# Mutating a minibinder against a Bacillota phosphoesterase

The target was a phosphoesterase from Bacillota.

Target sequence: MNTVTIGVLSDTHIPSRGKAIPDIVLEAFRGVDMIIHAGDLIKDYVIYELEEIAEVYAVAGNNDDFIMQSKLGMKKILDVSGVKIGITHGHIGYGGNALKNSINLFKDDSVNCVVFGHSHAPYNEEIEGVLFFNPGSPTDKRWQPYYSYGILKIEDKRVSGQIIYF

Starting binder sequence: QLGEYFGKLDAEGQAQFLRMMATFAAFKKTGDSEEFKAALNAFAAYVQASDYSGDVKEFFRQYLLAILKEYFPLDDKFRKERKRAQQ

Predicted starting complex, target first:
Amino acid sequence: MNTVTIGVLSDTHIPSRGKAIPDIVLEAFRGVDMIIHAGDLIKDYVIYELEEIAEVYAVAGNNDDFIMQSKLGMKKILDVSGVKIGITHGHIGYGGNALKNSINLFKDDSVNCVVFGHSHAPYNEEIEGVLFFNPGSPTDKRWQPYYSYGILKIEDKRVSGQIIYF
Amino acid sequence: QLGEYFGKLDAEGQAQFLRMMATFAAFKKTGDSEEFKAALNAFAAYVQASDYSGDVKEFFRQYLLAILKEYFPLDDKFRKERKRAQQ
């Protein structure tokens, strides 16, 4: 049985970069088993909107305020069917970029996947047996040619990711 | 201990703290937390960005967390469970 499907988004920056999560993302997430938001929400109603679809696990980013940081925390590790998934925004540390910060933050943790954000740049590569996954942003693409979100799938204790552009 | 640490804030920090406490008093009377939440976030951001010592920053962080724990439960899992039970 069982494929676990995870909707992944980050850096929504609502309401400054959009009034709500785009319908294309909400429709894509219908039927997923859970949702991960890797930070820079900004308002907590982003979580409530996603919770209508599936259970949400989120961390705060650098633009999230003190109350949001205290609610969500800045680092999480999930155990999803034997797969350990780290979640960070990617702003914590002295690595100079989001990927390096994320690598360093989880280097002493036994994780199979790290979900991160911050850069608004999609990333989906395995480094030393660990999948590093950044869904980009569905509302604030910066210098990227497209908006994006992510899908993670867990099958037979293995995790794979897909970036969806729109 | 609050008085000691309040005295270590600069004039702007003290003004922001007092504004936050005034909005907190109003919240406790009316139940409307919007102005208090905004003032709390503004004060926290000011303290974080300022050149205060680590012990001053940590004191106010813990002070604000204690208020949030008492008046705004922080358990994200609890909120999800309550919402699901209502659906």

All structures and binding effects described here were inferred by computation, and none was observed in an experiment.

## The contacts around target Phe66

The first candidate carried arginine in place of Leu65, a residue in the binder's fourth helix that rested against target Phe66. The prediction pointed to no real change in affinity. The binder shifted on the target, but Arg65 still lay against Phe66, probably because the hydrocarbon stem of arginine could stand in for leucine. The starting design remained the current lead.

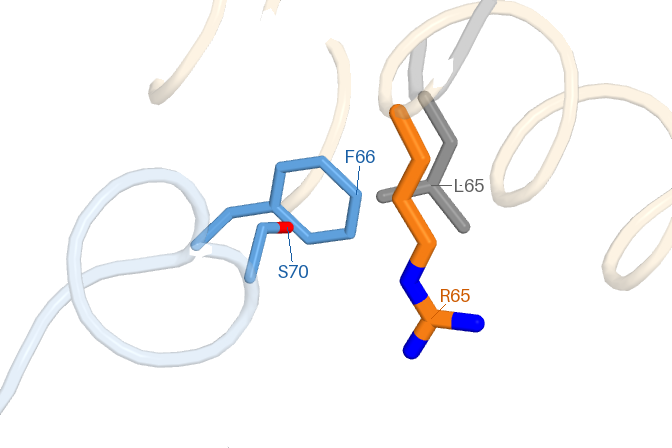
Arginine in place of binder Leu65 near target Phe66 and Ser70, with the old side chain in gray, the new one in orange and target residues in blue. Only one of the repeated predictions is pictured each time, with dashes for its possible hydrogen bonds; the text follows the consensus of the predictions, so the two can differ.

The next candidate put lysine in place of the same Leu65, again beside target Phe66. Predicted binding was level with that of the current lead, and the mutation was not kept. The pose moved, and Lys65 maintained the contact. Together, the two substitutions suggested that this position tolerated a positive charge at the end of a long carbon chain but gained nothing from it.

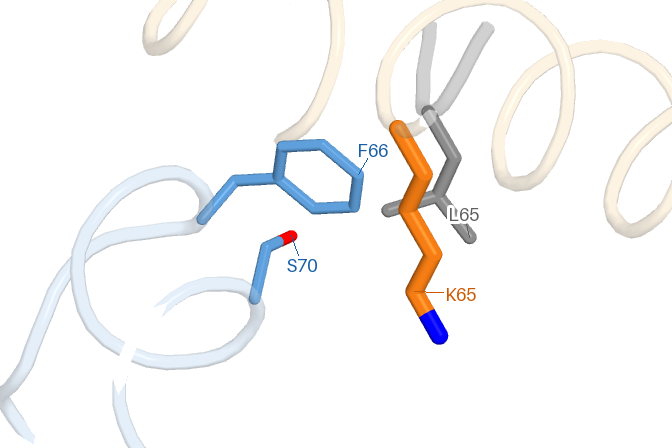
Lysine in place of binder Leu65, shown with target Phe66 and Ser70.

One helical turn farther along, glutamine was tried in place of binder Leu68, which touched both Phe66 and Ile67 of the target. This form was predicted to perform far worse than the current lead and was discarded. No reliable bound arrangement emerged, so its contacts could not be read. A likely cause was the polar amide, which is costly to bury against hydrophobic side chains without a hydrogen-bonding partner.

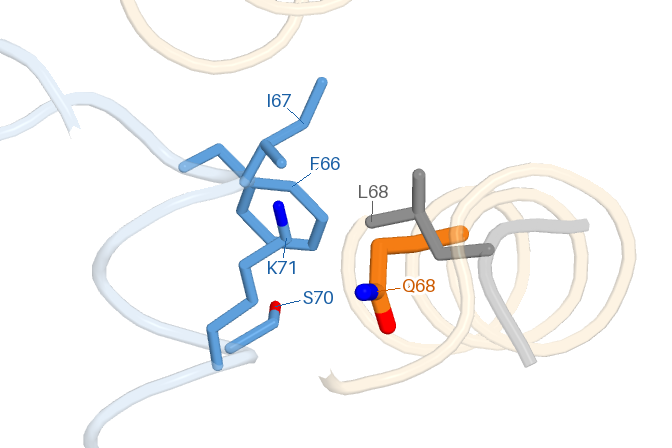
Glutamine in place of binder Leu68, shown with target Phe66, Ile67, Ser70 and Lys71.

Binder Leu40 met the same two target residues from the third helix. With alanine in place of Leu40, the variant was expected to bind much more weakly than the current lead, and it too was dropped. The model could not place it on the target with confidence. Alanine's methyl group presumably left a gap where leucine had covered the hydrophobic patch.

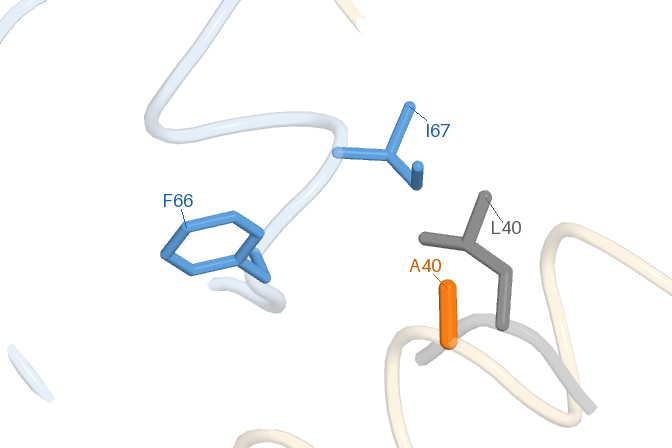
Alanine in place of binder Leu40, shown with target Phe66 and Ile67.

Another candidate had valine in place of binder Leu64, a fourth-helix neighbor of target Phe66. Following this mutation, the modelled complex was far more stable, and the candidate became the current lead. Val64 still touched Phe66, but the binder settled into a different position. Binder Lys37 gained a salt bridge to target Asp44, and binder Phe72 came against target Ile67 and Lys71, while binder Arg61 lost contact with Phe66. The benefit probably came from this wider rearrangement, which the shape of leucine may have hindered.

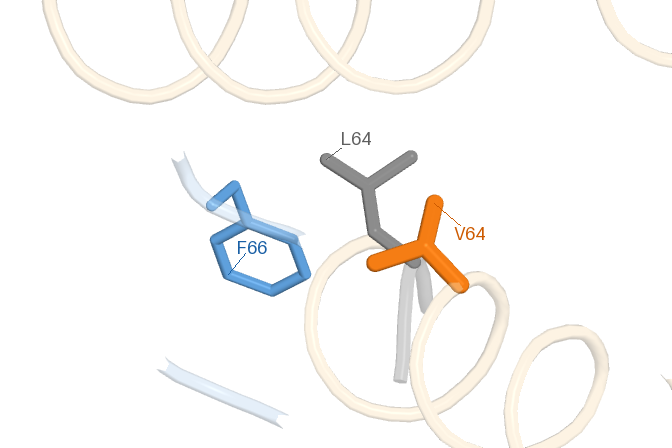
Valine in place of binder Leu64, shown with target Phe66.

## Helix 4 and positions away from the target

In the current lead, binder Arg79 of the fourth helix lay against target Tyr48. With isoleucine in place of Arg79, predicted affinity was far lower, so arginine stayed. The variant had no dependable pose. Arginine's long side chain ends in a flat, charged group that can lie favorably on an aromatic ring, and short, branched isoleucine was probably unable to reproduce that fit.

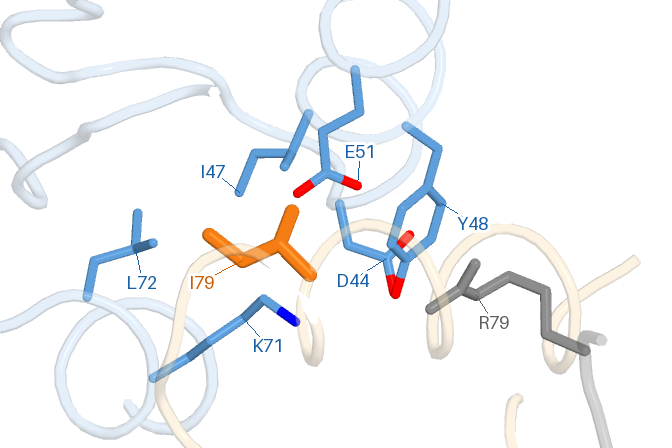
Isoleucine in place of binder Arg79, laid onto the earlier design's pose, with nearby target residues including Asp44, Ile47 and Tyr48.

Alanine was then placed in the third helix in place of binder Ser33, which made no consistent contact with the target. The prediction flagged a large possible loss of affinity, and the mutation was rejected. Ala33 also stayed clear of the target, although the pose shifted. The contacts did not explain the loss. Serine near the start of a helix can stabilize it through hydrogen bonds, so an effect on the binder's own structure was one possibility.

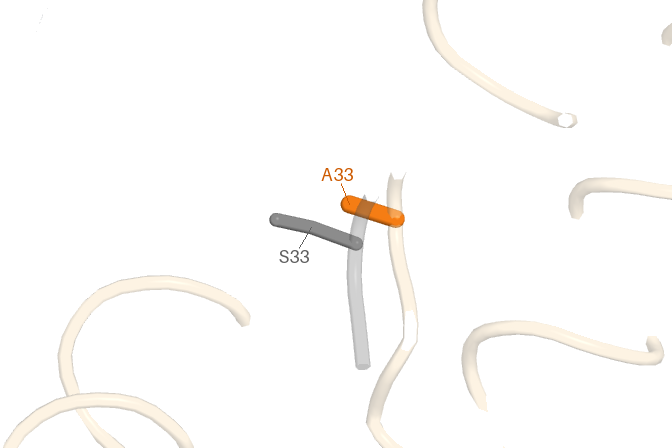
Alanine in place of binder Ser33, with no target residue close enough to be drawn.

Position 64 was mutated again, with methionine in place of binder Val64, which touched target Phe66. Predicted binding rose above that of the current lead, and methionine was carried forward. Met64 held the contact with Phe66, and binder Arg61 regained its own. Because both the smaller valine and the longer methionine outperformed leucine, size alone could not account for the series. Shape seemed to matter more, and flexible, unbranched methionine may have adapted best to the ring.

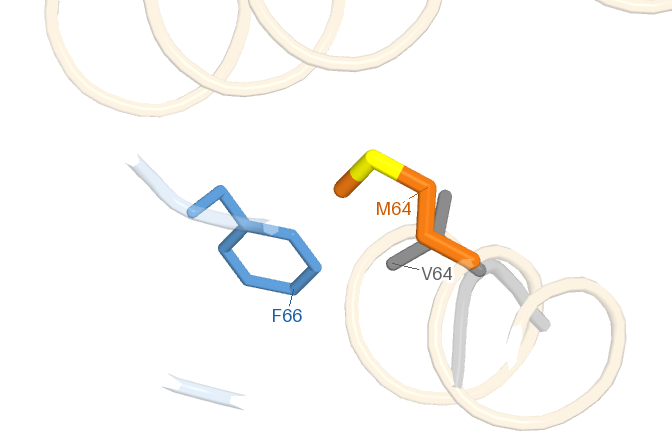
Methionine in place of binder Val64, shown with target Phe66.

The following candidate had alanine in place of binder Glu81, a fourth-helix residue with no lasting target contact. It performed on a par with the current lead in the prediction and was not adopted. Ala81 did not engage the target either, which suggested that the negative charge here contributed little to the interface.

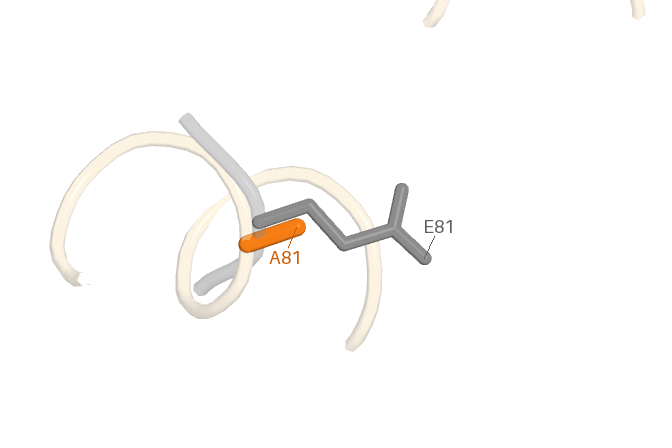
Alanine in place of binder Glu81, with no target residue near enough to appear.

In the second helix, tryptophan was introduced in place of binder Phe24, which also lay away from the target. This variant was predicted to bind more tightly and became the current lead, now carrying Trp24 and Met64. Trp24 formed no regular contact with the target, leaving the gain without a direct explanation. The larger ring may have improved packing within the binder and steadied the helices that did make contact.

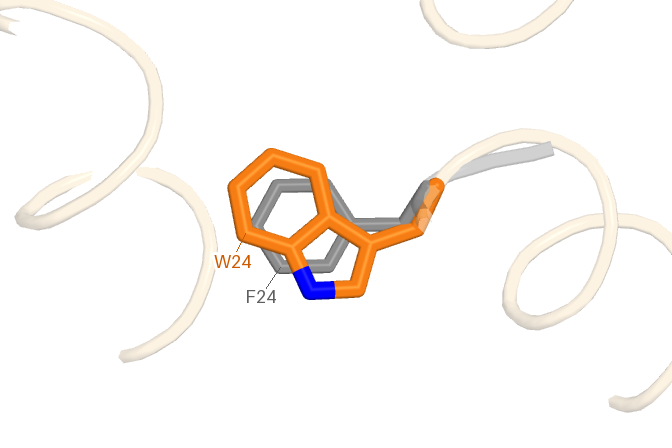
Tryptophan in place of binder Phe24, with no target residue within drawing range.

A loop mutation came next, glutamate in place of binder Asp32, which had no persistent partner on the target. The modelled complex was about equally stable, and aspartate was retained. Glu32 likewise remained out of contact. Keeping the charge while adding one methylene group apparently made little difference so far from the interface.

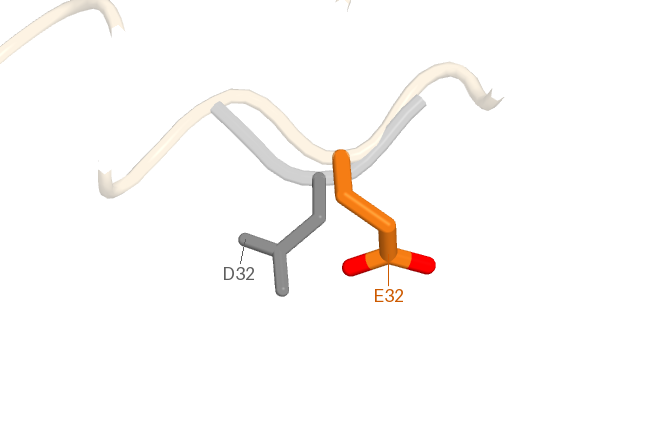
Glutamate in place of binder Asp32, with no target residue close enough to be shown.

## Around target Ile67 and Tyr48

Binder Phe72, in the fourth helix, spread across target Ile67, Ser70 and Lys71. With asparagine in place of Phe72, computed affinity fell far below that of the current lead, and the candidate was set aside. Asn72 only grazed those residues. The binder shifted, bringing its Pro73 against target Ile67 and its Leu74 against target Asp44 and Ile67, and its Asp75 moved away from the like-charged Asp44. These changes evidently did not make up for the broad nonpolar surface of the phenyl ring.

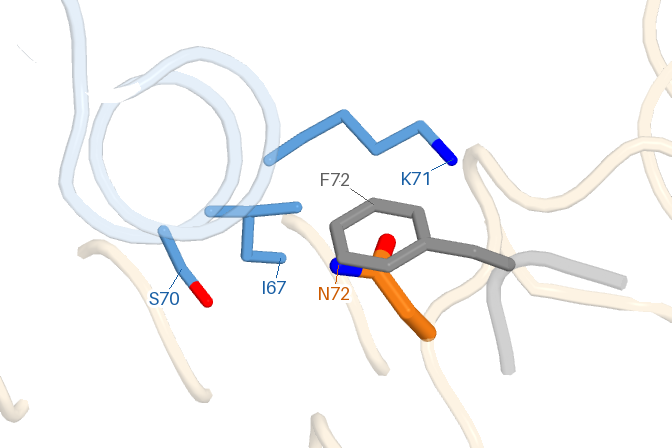
Asparagine in place of binder Phe72, shown with target Ile67, Ser70 and Lys71.

Valine was next tried in place of binder Leu68, which still contacted target Phe66 and Ile67. The prediction indicated a large loss of affinity, so leucine stayed. In a shifted pose, Val68 touched Phe66 and Ser70 but no longer Ile67. Binder Leu74 and Phe78 picked up contacts with target Lys71 and Ile47, respectively. However, the salt bridge from binder Lys37 to target Asp44 disappeared, and binder Phe72 left Ser70 and Lys71. Taken with the glutamine result, this implied that position 68 needed both nonpolar character and the reach of leucine.

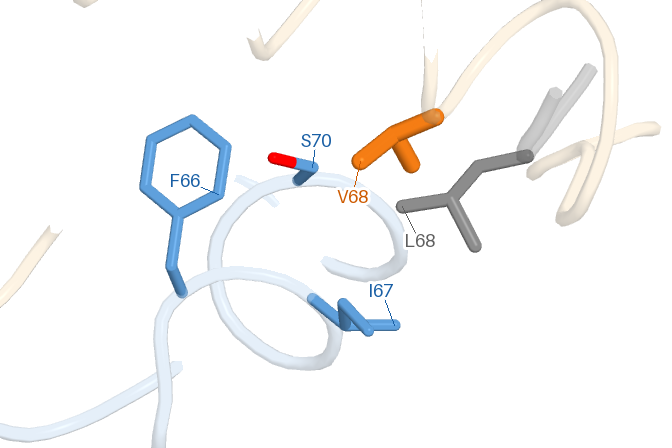
Valine in place of binder Leu68, shown with target Phe66, Ile67 and Ser70.

In the third helix, aspartate was put in place of binder Ala38, which did not regularly touch the target. Predicted binding was essentially unchanged, and the current lead stood. Asp38 found no partner on the target. Although it was next to the contacting Lys37, its side chain probably pointed into solvent, where a charge is easily accommodated.

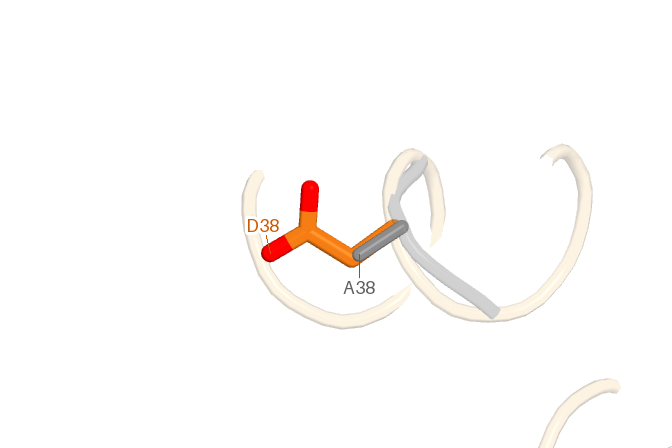
Aspartate in place of binder Ala38, with no target residue near enough to be drawn.

Lysine was then tested in place of binder Arg79, the residue lying against target Tyr48. This form was predicted to perform far worse than the current lead and was not kept. Lys79 made a hydrogen bond to Tyr48 instead of packing against it. Binder Lys83 lost its salt bridge to target Glu52, although the unfavorable approach of binder Asp75 to target Asp44 also vanished. Since neither isoleucine nor lysine could replace arginine, nonpolar bulk or positive charge alone seemed insufficient, and the flat guanidinium group was probably the important feature.

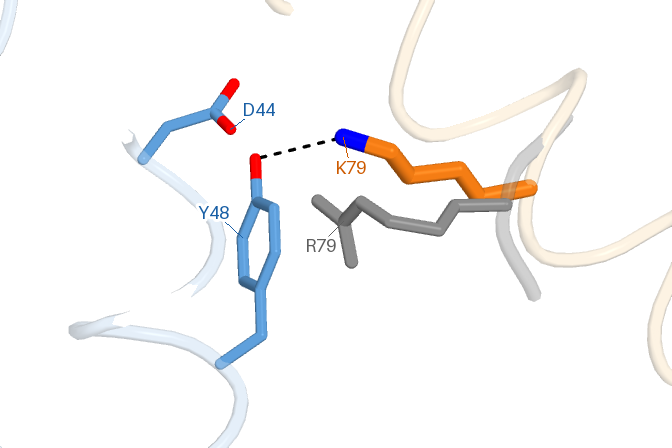
Lysine in place of binder Arg79, shown with target Asp44 and Tyr48.

## What the target wants from a binder

The best design overall carried tryptophan in place of Phe24 and methionine in place of Leu64. It was predicted to bind far better than the starting design, with a confidently modelled interface.

Final binder sequence: QLGEYFGKLDAEGQAQFLRMMATWAAFKKTGDSEEFKAALNAFAAYVQASDYSGDVKEFFRQYMLAILKEYFPLDDKFRKERKRAQQ

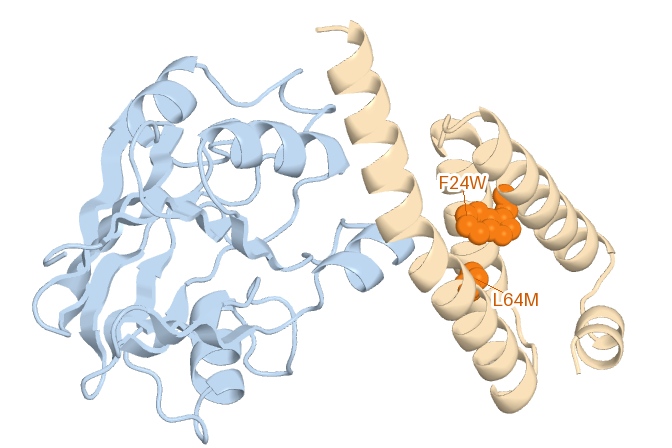
The whole final complex, with the target in pale blue, the binder in pale orange and the side chains that differ from the start as orange spheres.

The predictions favored close nonpolar packing around target Phe66 and Ile67. Leucines at binder positions 40 and 68 covered both residues, methionine was the best side chain tried at 64, and Phe72 extended the cover to target Ser70 and Lys71. Binder Ala44, Arg61 and Leu65 also bordered Phe66, with position 65 accepting lysine or arginine as well.

Toward the edges, the predictions favored arginine at binder position 79 against target Tyr48. The best model also had salt bridges from binder Lys37 and Lys83 to target Asp44 and Glu52, and hydrogen bonds from binder Asn41 to target Asp65 and the backbone of Phe66 and Ile67, although these binder residues were never mutated.

The predictions argued against smaller or polar replacements at binder positions 40, 68 and 72, and against trading Arg79 for isoleucine or lysine. Away from the target, they tolerated the mutations tried at binder positions 32, 38 and 81, but favored tryptophan at 24 and keeping serine at 33.